Mutating an antibody Fv against a DUF5666 domain-containing protein

The target, a DUF5666 domain-containing protein from Hyalangium minutum: MGPGSVVRQSAPNTEVFQGTLRALEGDRMRMVDANGYVYEFGVGQQTRIMGPEGESVSPQSLREGMPVRIVTQPGGTENEVVTLQAFNPVSASSQ

The starting Fv, with heavy chain (HC) and light chain (LC) each numbered sequentially: VH: QVQLQETGGGLVQPGGSMKISCVTSGFDFSYYFSSWVRQSPGKGLEWVAEILNDFYDYTTYYAPSVKGRFTVSRDDSQNMVYLQMNNLRAEDTGIYYCAQMDPAYLPFIYWGQGTTVTVSS VL: DIVLTQTPLTLPVSPGQRATISCRASQSLDGRSRSGLNWYQQKPGQPPKLLVHAVSNLASGVPARFSGSGSGTDFTLTIHPVEPEDFATYYCQQRGPDTHTFGGGTKLEIK

Here is the predicted structure of the unmutated complex.
């Protein structure tokens, strides 16, 4: 493990979710997990939105169908996103 | 044009093995979850196996009736999904469909034409 | 596993009438109702075709005479009016945590 580049694991007081982005509207997002459960999360100005390599990306780059990994923080506000990592869906086949 | 075609079906003896394949084109196969669904005369549709996409590390699931005997796999570079079937039984006889599930909405939206597997002495 | 029980097994109707097909789940689907129950049509010699997803959303190209509804354990596909091309077998299906199950099917037949 390199100095200063430790990849953080889920801490005991955080929750990690993964799924496919269904909607992002204002301060709410919806995600469907692989088992069919639909989750709704709060997204705020403090939410860090990242691309596949952890680079900061614009919220406007998010599209329905993107795979996402989401870290939430427990506390007074349930279902609030701390980080949202979005992955590119594979492009439609050129045919 | 979306196309899915299963191949490799045929007659096999009880206890035998068979591998069936599905080749796909006209859509972004690597995005989808891929399942095998079978159908026999007088029984309805039965989901058999599923393999998720790369985002989920190609996780696999199996119906209880086939778990331990069947292995699903995929090759995204060739747009192919496979089903290895071992220790086949008479109740495995049927038409096997390759079916694709959109992870964002979770229905089986694309279906192949089916390949027939007959397990008989 | 969740068992889906469809009724009736065979439904004779005349064109122009209403057809109502029921699907009952062995456990509530409420925790997944927005993604949980789908309906398919299958004609002889053809693969299934998606009609309805997430209980009530019509798939692209499906005529408005089809509708889905329900919650909890009880779900319904309604066809009104029935057209000659609608005579087929209909299946409900749900996605569980690590399995999928189909109902046993309802054959819609001309009366």
């Amino acid at each position: 493990m390199g100095p200063g580049s430790v990849v953080r694991q889920s801490a005991p007081n955080t929750e990690v979710f993964q799924g496919t982005l269904r909607a992002l509207e204002g301060d709410r997002m919806r995600m469907v997990d692989a088992n069919g459960y639909v989750y709704e999360f709060g997204v705020g100005q403090q939410t860090r939105i990242m691309g596949p390599e952890g680079e900061s990306v614009s919220p406007q780059s998010l599209r329905e169908g993107m795979p996402v990994r989401i870290v939430t923080q427990p506390g007074g506000t349930e279902n609030e996103v701390v980080t949202l990592q979005a992955f590119n869906p594979v492009s439609a086949s050129s045919q | 044009q979306v196309q899915l075609q299963e191949t490799g079906g045929g007659l096999v003896q009880p206890g035998g093995s068979m591998k069936i394949s599905c080749v796909t084109s006209g859509f972004d196969f690597s995005y989808y979850f891929s399942s095998w669904v079978r159908q026999s005369p007088g029984k309805g549709l039965e989901w058999v196996a599923e393999i998720l996409n790369d985002f989920y590390d190609y996780t696999t699931y199996y119906a209880p009736s086939v778990k331990g005997r069947f292995t699903v796999s995929r090759d995204d570079s060739q747009n192919m999904v496979y089903l290895q079937m071992n220790n086949l039984r008479a109740e495995d006889t049927g038409i096997y469909y390759c079916a694709q599930m959109d992870p964002a909405y979770l229905p089986f939206i694309y279906w192949g034409q089916g390949t027939t597997v007959t397990v008989s002495s | 596993d969740i068992v889906l029980t469809q009724t009736p097994l065979t439904l004779p109707v005349s064109p122009g009438q209403r057809a109502t097909i029921s699907c009952r789940a062995s456990q509530s689907l409420d925790g997944r109702s927005r993604s949980g129950l789908n309906w398919y049509q299958q004609k002889p010699g053809q693969p299934p075709k998606l009609l309805v997803h997430a209980v009530s959303n019509l798939a692209s190209g499906v005529p408005a005479r089809f509708s889905g509804s329900g919650s909890g354990t009880d779900f319904t596909l309604t066809i009104h009016p029935v057209e000659p091309e609608d005579f087929a077998t209909y299946y409900c299906q749900q996605r569980g945590p690590d399995t999928h199950t189909f109902g046993g099917g309802t054959k819609l037949e001309i009366k």

All structures here are computed, and every effect on binding is a prediction drawn from them, not a measurement.

1. Problem: Is predicted binding diminished in the HC D28S+L106Y mutant, relative to the starting design, our first reference? Solution: Yes, diminished. In the reference, HC D28 in CDR-H1 only grazes target S91, while HC L106 in CDR-H3 rests on target V32 and G36. The mutant cannot be placed reliably on the target. Tyrosine may be too bulky for the spot leucine fills, but the lost charge at HC 28 could also matter.

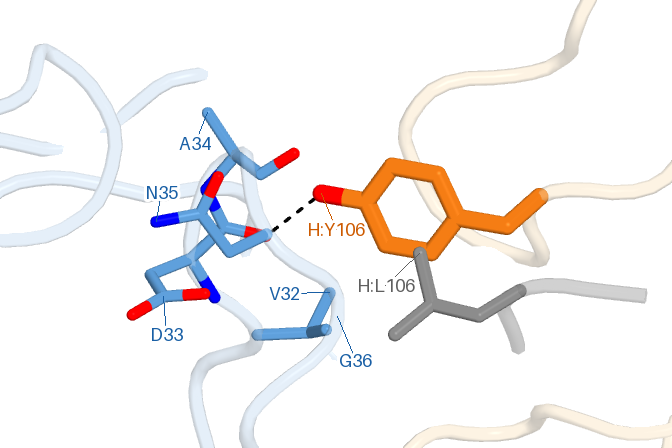
HC L106Y near target V32, A34 and G36, with the old side chain gray, the new one orange and target residues blue. The close-ups each come from a single predicted structure, whose polar contacts are dashed; the text follows the consensus of the predictions, so the two can differ.

2. Problem: Is the HC S30K+F55K mutant predicted to be the better binder? Solution: No, predicted far worse. HC S30 in CDR-H1 has no lasting target contact. HC F55 in CDR-H2, however, lies against target Q18, P67, V68, R69 and F87, and its backbone hydrogen-bonds to R69. The mutant has no dependable binding position. Trading that ring for a flexible, positive chain beside an arginine is the likelier cause, though the two mutations are not separated.

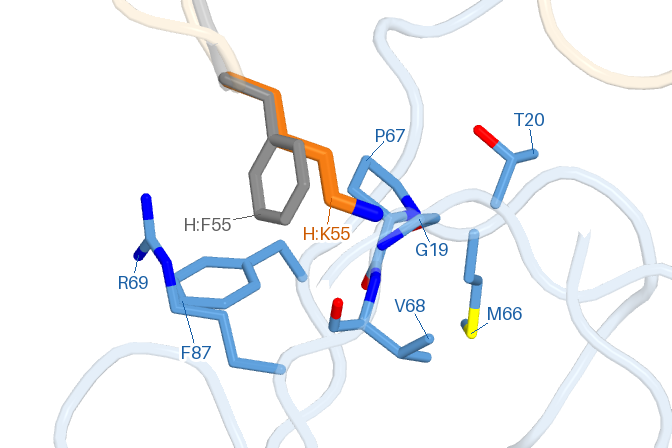
HC F55K, laid onto the reference pose, near target P67, V68, R69 and F87.

3. Problem: Say we engineer HC F33L+F55L into the binder. Is a gain, a loss or no real change predicted? Solution: A large loss. HC F33 in CDR-H1 normally covers target A34, and HC F55 covers the strand surface around target P67 and F87. With both replaced, no convincing complex forms in the model. Leucine stays hydrophobic but lacks a broad, flat face, so shape probably matters at one or both sites.

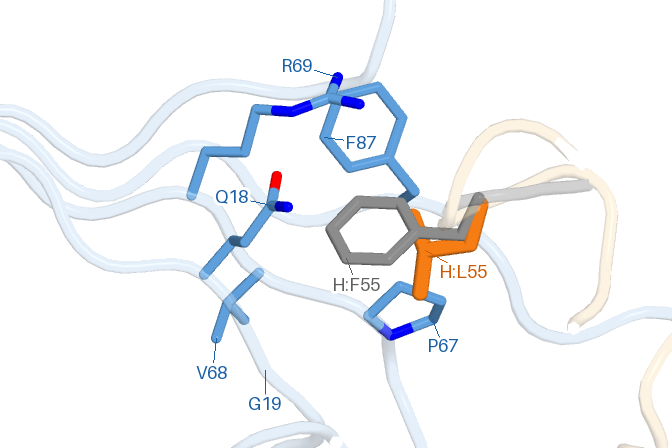
HC F55L, laid onto the reference pose, near target Q18, P67, R69 and F87.

4. Problem: Suppose LC P97R is present. Is the Fv expected to become a poorer binder? Solution: No, a better one. LC P97 in CDR-L3 brushes target N35 and Y37, whereas the arginine brushes only N35, and HC Y105 stops packing against target E64. These contacts do not explain the gain. Removing proline may let the loop settle more comfortably, but that is conjecture. This mutant becomes the reference.

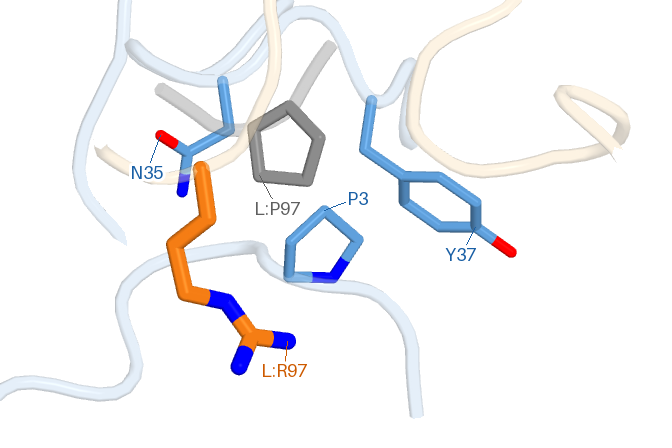
LC P97R near target N35 and Y37.

5. Problem: Rank HC F33I + LC S35Y against the reference: which is predicted to bind more strongly? Solution: The reference, by a wide margin. There, HC F33 sits on target A34, and LC S35 in CDR-L1 hydrogen-bonds to the backbone of target G36. The mutant's placement is uncertain. Tyrosine probably cannot make serine's short-range bond without crowding, and branched isoleucine may be a poor substitute for the ring. Either could be responsible.

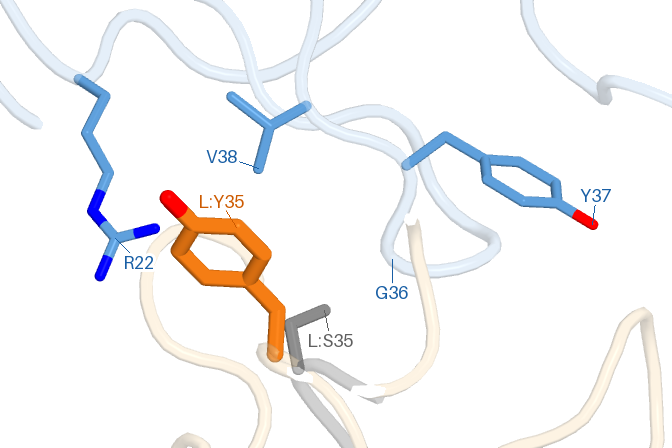
LC S35Y near target R22, G36, Y37 and V38.

6. Problem: Give a verdict on HC M101R: is predicted binding tighter, looser or the same? Solution: Looser. HC M101 in CDR-H3 makes no consistent target contact. The arginine just reaches target A34, and LC R95 gains a hydrogen bond to the backbone of target N35, so the contacts alone do not account for the decline. Perhaps a charge is costly at this position, with no acidic partner among the residues it touches.

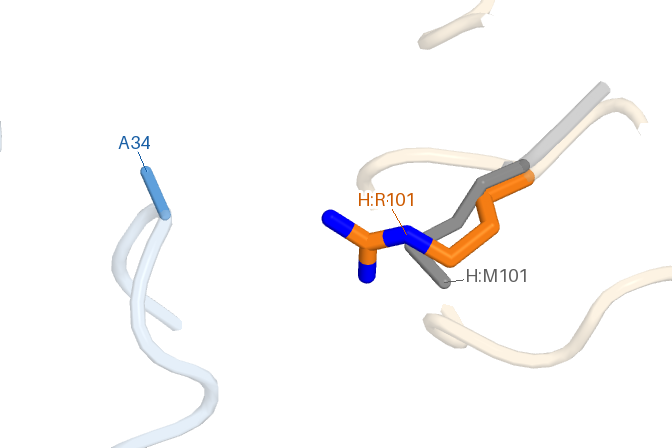
HC M101R near target A34.

7. Problem: Is predicted binding diminished in the HC P103F + LC S33P mutant? Solution: Yes, greatly. HC P103 in CDR-H3 lightly touches target T20 and V32, while LC S33 in CDR-L1 holds no regular contact. No trustworthy pose emerges for the mutant. Removing one proline and introducing another could reshape both loops, and phenylalanine may also crowd the target's strands. The pairing leaves the cause open.

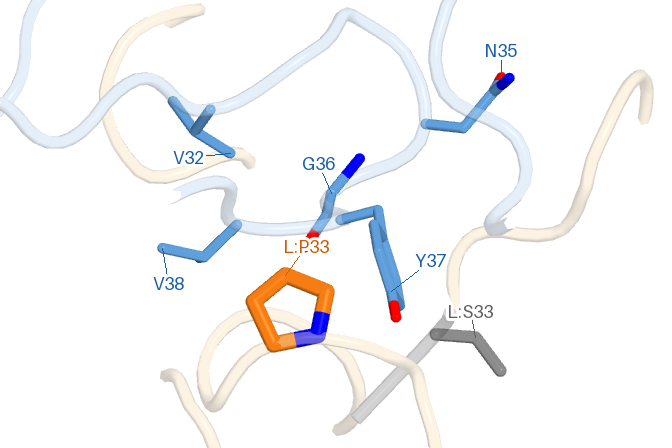
LC S33P, laid onto the reference pose, near target N35, G36 and Y37.

8. Problem: Is the LC G31S mutant predicted to be the better binder? Solution: No, predicted comparable. Glycine and serine at this CDR-L1 position both skim target Y37. HC Y105 regains its packing against target E64, with no evident benefit. The site seems to have room for a small polar side chain but little use for it. The reference keeps its glycine.

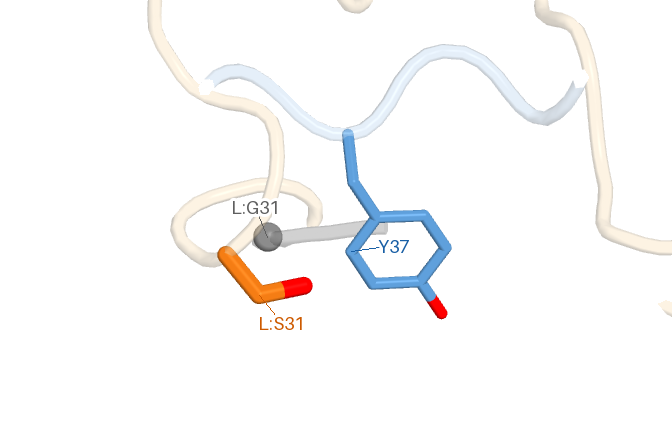
LC G31S near target Y37.

9. Problem: Say we engineer HC F55Y into the binder. Is a gain, a loss or no real change predicted? Solution: A large loss. Phenylalanine nestles among target Q18, P67, V68, R69 and F87, yet adding just a hydroxyl leaves the Fv without a reliable pose. As a lone mutation, this ties the effect to HC 55. The site is plausibly a close, nonpolar fit with neither room nor a hydrogen-bond partner at the ring's tip.

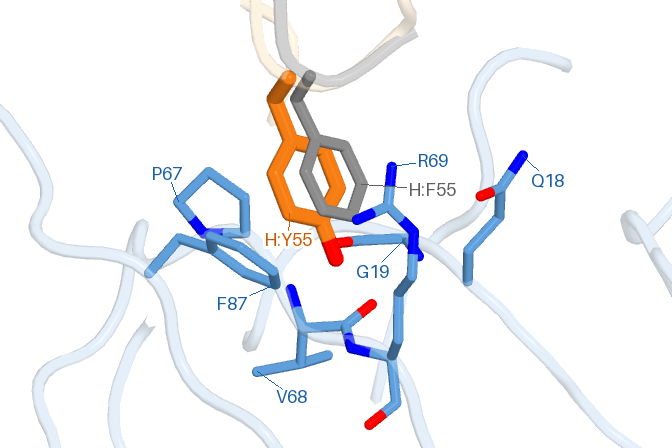
HC F55Y, laid onto the reference pose, near target Q18, P67, V68, R69 and F87.

10. Problem: Suppose HC F55R is present. Is the Fv expected to become a poorer binder? Solution: Yes, a much poorer one. The reference's ring packs around target P67 and F87, but with arginine the model finds no secure placement. Arginine has a flat end group, yet it is strongly polar and would bring positive charge close to target R69. Together with the lysine, leucine and tyrosine mutants, this suggests the site needs both phenylalanine's shape and its nonpolar character.

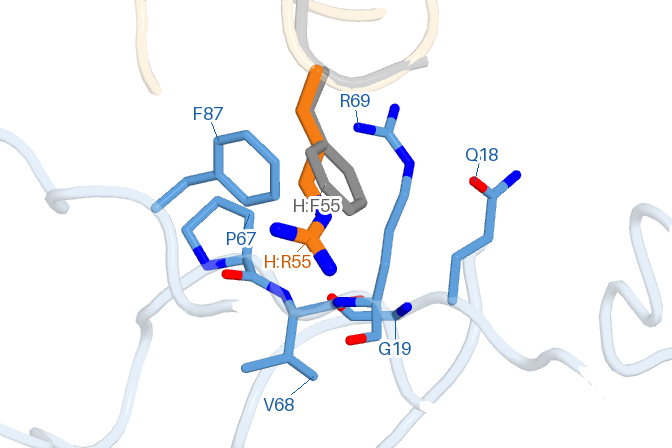
HC F55R, laid onto the reference pose, near target Q18, P67, R69 and F87.

11. Problem: Rank HC F55Y+L106I against the reference: which is predicted to bind more strongly? Solution: The reference, by far. It has HC F55 on the target's strands and HC L106 against target G36, while the mutant docks with no certainty. Isoleucine branches nearer the backbone and might meet G36 differently. However, HC F55Y alone already produces a large loss, so little can be learned about HC L106I.

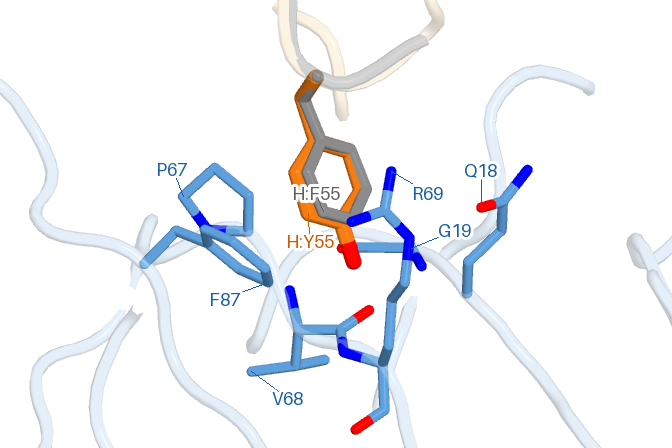
HC F55Y, laid onto the reference pose, near target P67, V68, R69 and F87.

12. Problem: Give a verdict on HC L52M: is predicted binding tighter, looser or the same? Solution: Much looser. HC L52 in CDR-H2 makes only glancing contact with target A34, yet the methionine mutant has no well-defined pose. So slight a contact does not explain so large an effect. Compact, branched leucine may brace the loop carrying HC F55 and Y56 in a way that flexible methionine cannot.

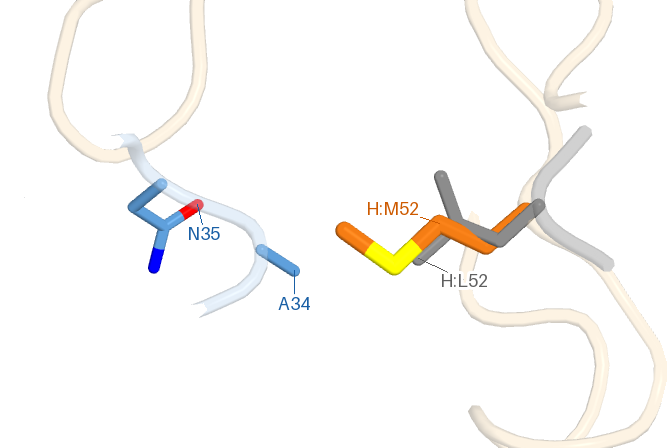
HC L52M near target A34 and N35.

13. Problem: Is predicted binding diminished in the HC F55Y+P103H mutant? Solution: Yes, greatly. The mutations alter the ring lying by target P67 and F87 and the proline that grazes target T20 and V32, and the complex can no longer be modelled with confidence. Histidine is larger and more polar than proline and frees the backbone. Its own effect is hidden, since HC F55Y suffices for a loss of this kind.

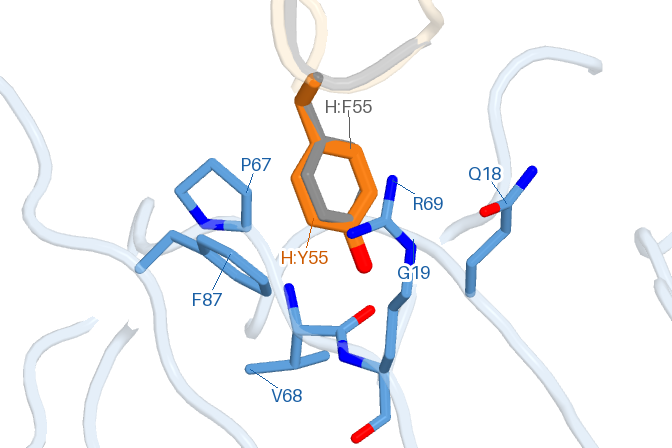
HC F55Y, laid onto the reference pose, near target Q18, G19, P67 and F87.

14. Problem: Is the HC D28K+F55Y mutant predicted to be the better binder? Solution: No, predicted far worse. In the reference, HC D28 leans on target V90 and HC F55 fills its usual site beside target R69. The mutant's position on the target is unresolved. Reversing the charge at HC 28 does not rescue the tyrosine, and whether lysine would be tolerated alone remains unknown.

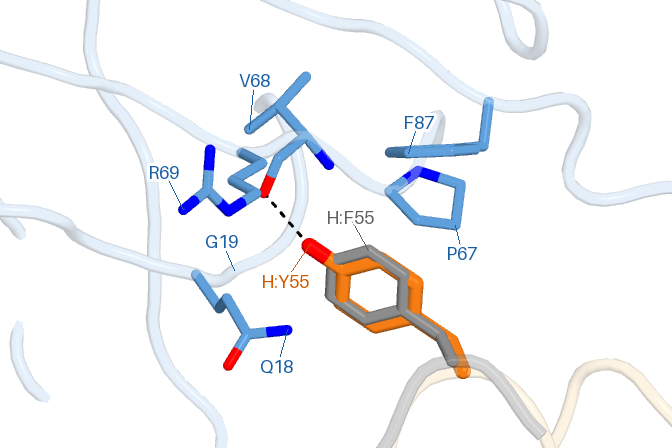
HC F55Y near target Q18, P67, R69 and F87.

15. Problem: Say we engineer HC F108D + LC G36V into the binder. Is a gain, a loss or no real change predicted? Solution: A gain. HC 108 in CDR-H3 has no persistent target contact as either residue. LC G36 in CDR-L1 has none either, but the valine packs against target G36 and Y37. The pose shifts: LC R34 now rests on target Y37, the LC G96 backbone hydrogen-bonds to target N35, and HC D28 trades packing on target V90 for a hydrogen bond to S91. Valine plausibly supplies nonpolar surface that glycine lacks, but the aspartate may contribute indirectly, so the credit is shared. This mutant becomes the reference.

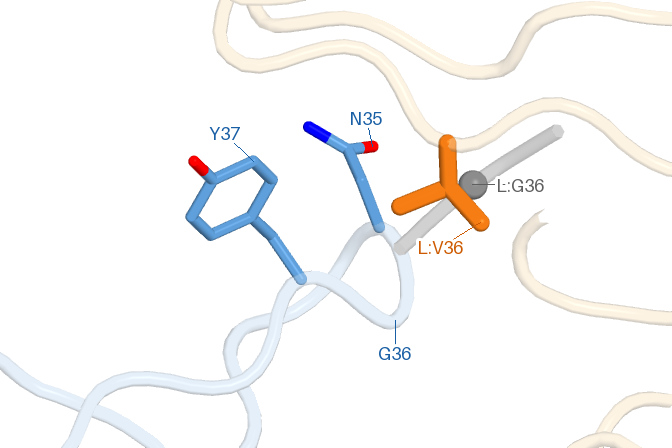
LC G36V, with the old binder laid onto the new pose, near target N35, G36 and Y37.

16. Problem: Suppose HC M101E+I109K is present. Is the Fv expected to become a poorer binder? Solution: Yes, a much poorer one. Neither original residue, both in CDR-H3, is in sustained contact with the target, so lost contacts at these sites cannot explain why the mutant has no credible pose. Two charges replacing hydrophobic side chains may disturb the loop's support. That would fit the decline with HC M101R, although HC I109K could matter too.

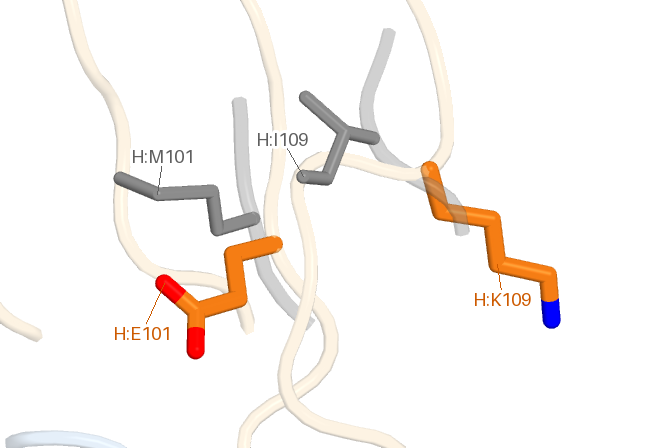
HC M101E+I109K, with no target residue close enough to be drawn.

The best design carries HC F108D + LC G36V+P97R. It is predicted to bind far better than the start, with moderate confidence in the modelled interface.

Its sequence is: VH: QVQLQETGGGLVQPGGSMKISCVTSGFDFSYYFSSWVRQSPGKGLEWVAEILNDFYDYTTYYAPSVKGRFTVSRDDSQNMVYLQMNNLRAEDTGIYYCAQMDPAYLPDIYWGQGTTVTVSS VL: DIVLTQTPLTLPVSPGQRATISCRASQSLDGRSRSVLNWYQQKPGQPPKLLVHAVSNLASGVPARFSGSGSGTDFTLTIHPVEPEDFATYYCQQRGRDTHTFGGGTKLEIK

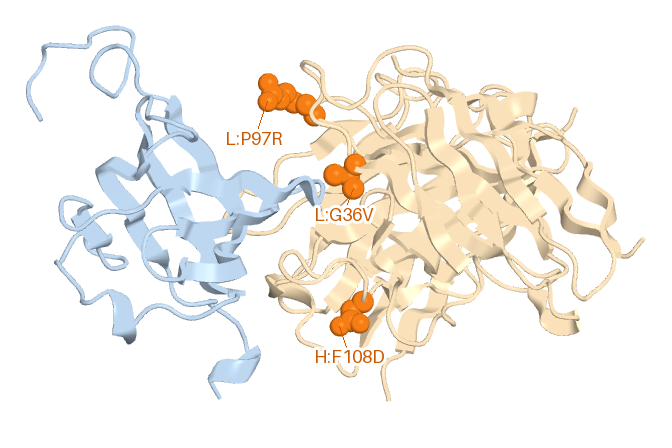
The whole final complex, with the target pale blue, the binder pale orange and side chains that differ from the start as orange spheres.

Against this target, the predictions most clearly favor phenylalanine at HC 55, packed against target Q18, P67, V68, R69 and F87, with its backbone bonded to R69. They favor designs that surround target A34 and N35, using the aromatic HC F33 and Y56 for packing and LC R95 and G96 for hydrogen bonds. Small HC A104 meets target T20 and bonds through its backbone to R22, while HC Y105 rests on target E64. In CDR-H1, polar groups on HC D28 and Y31 bond to target S91 and the G65 backbone. Several of these roles are inferred from the structure, without a single mutation to test them.

The predictions also favor arginine over proline at LC 97, and a compact hydrophobic valine at LC 36 against target G36 and Y37, the latter tested only together with aspartate at HC 108. They argue against even a conservative change at HC 55, against methionine at HC 52 and against charge at HC 101. Replacing HC F33, P103 or L106 also calls for caution, though those losses all come from paired mutations.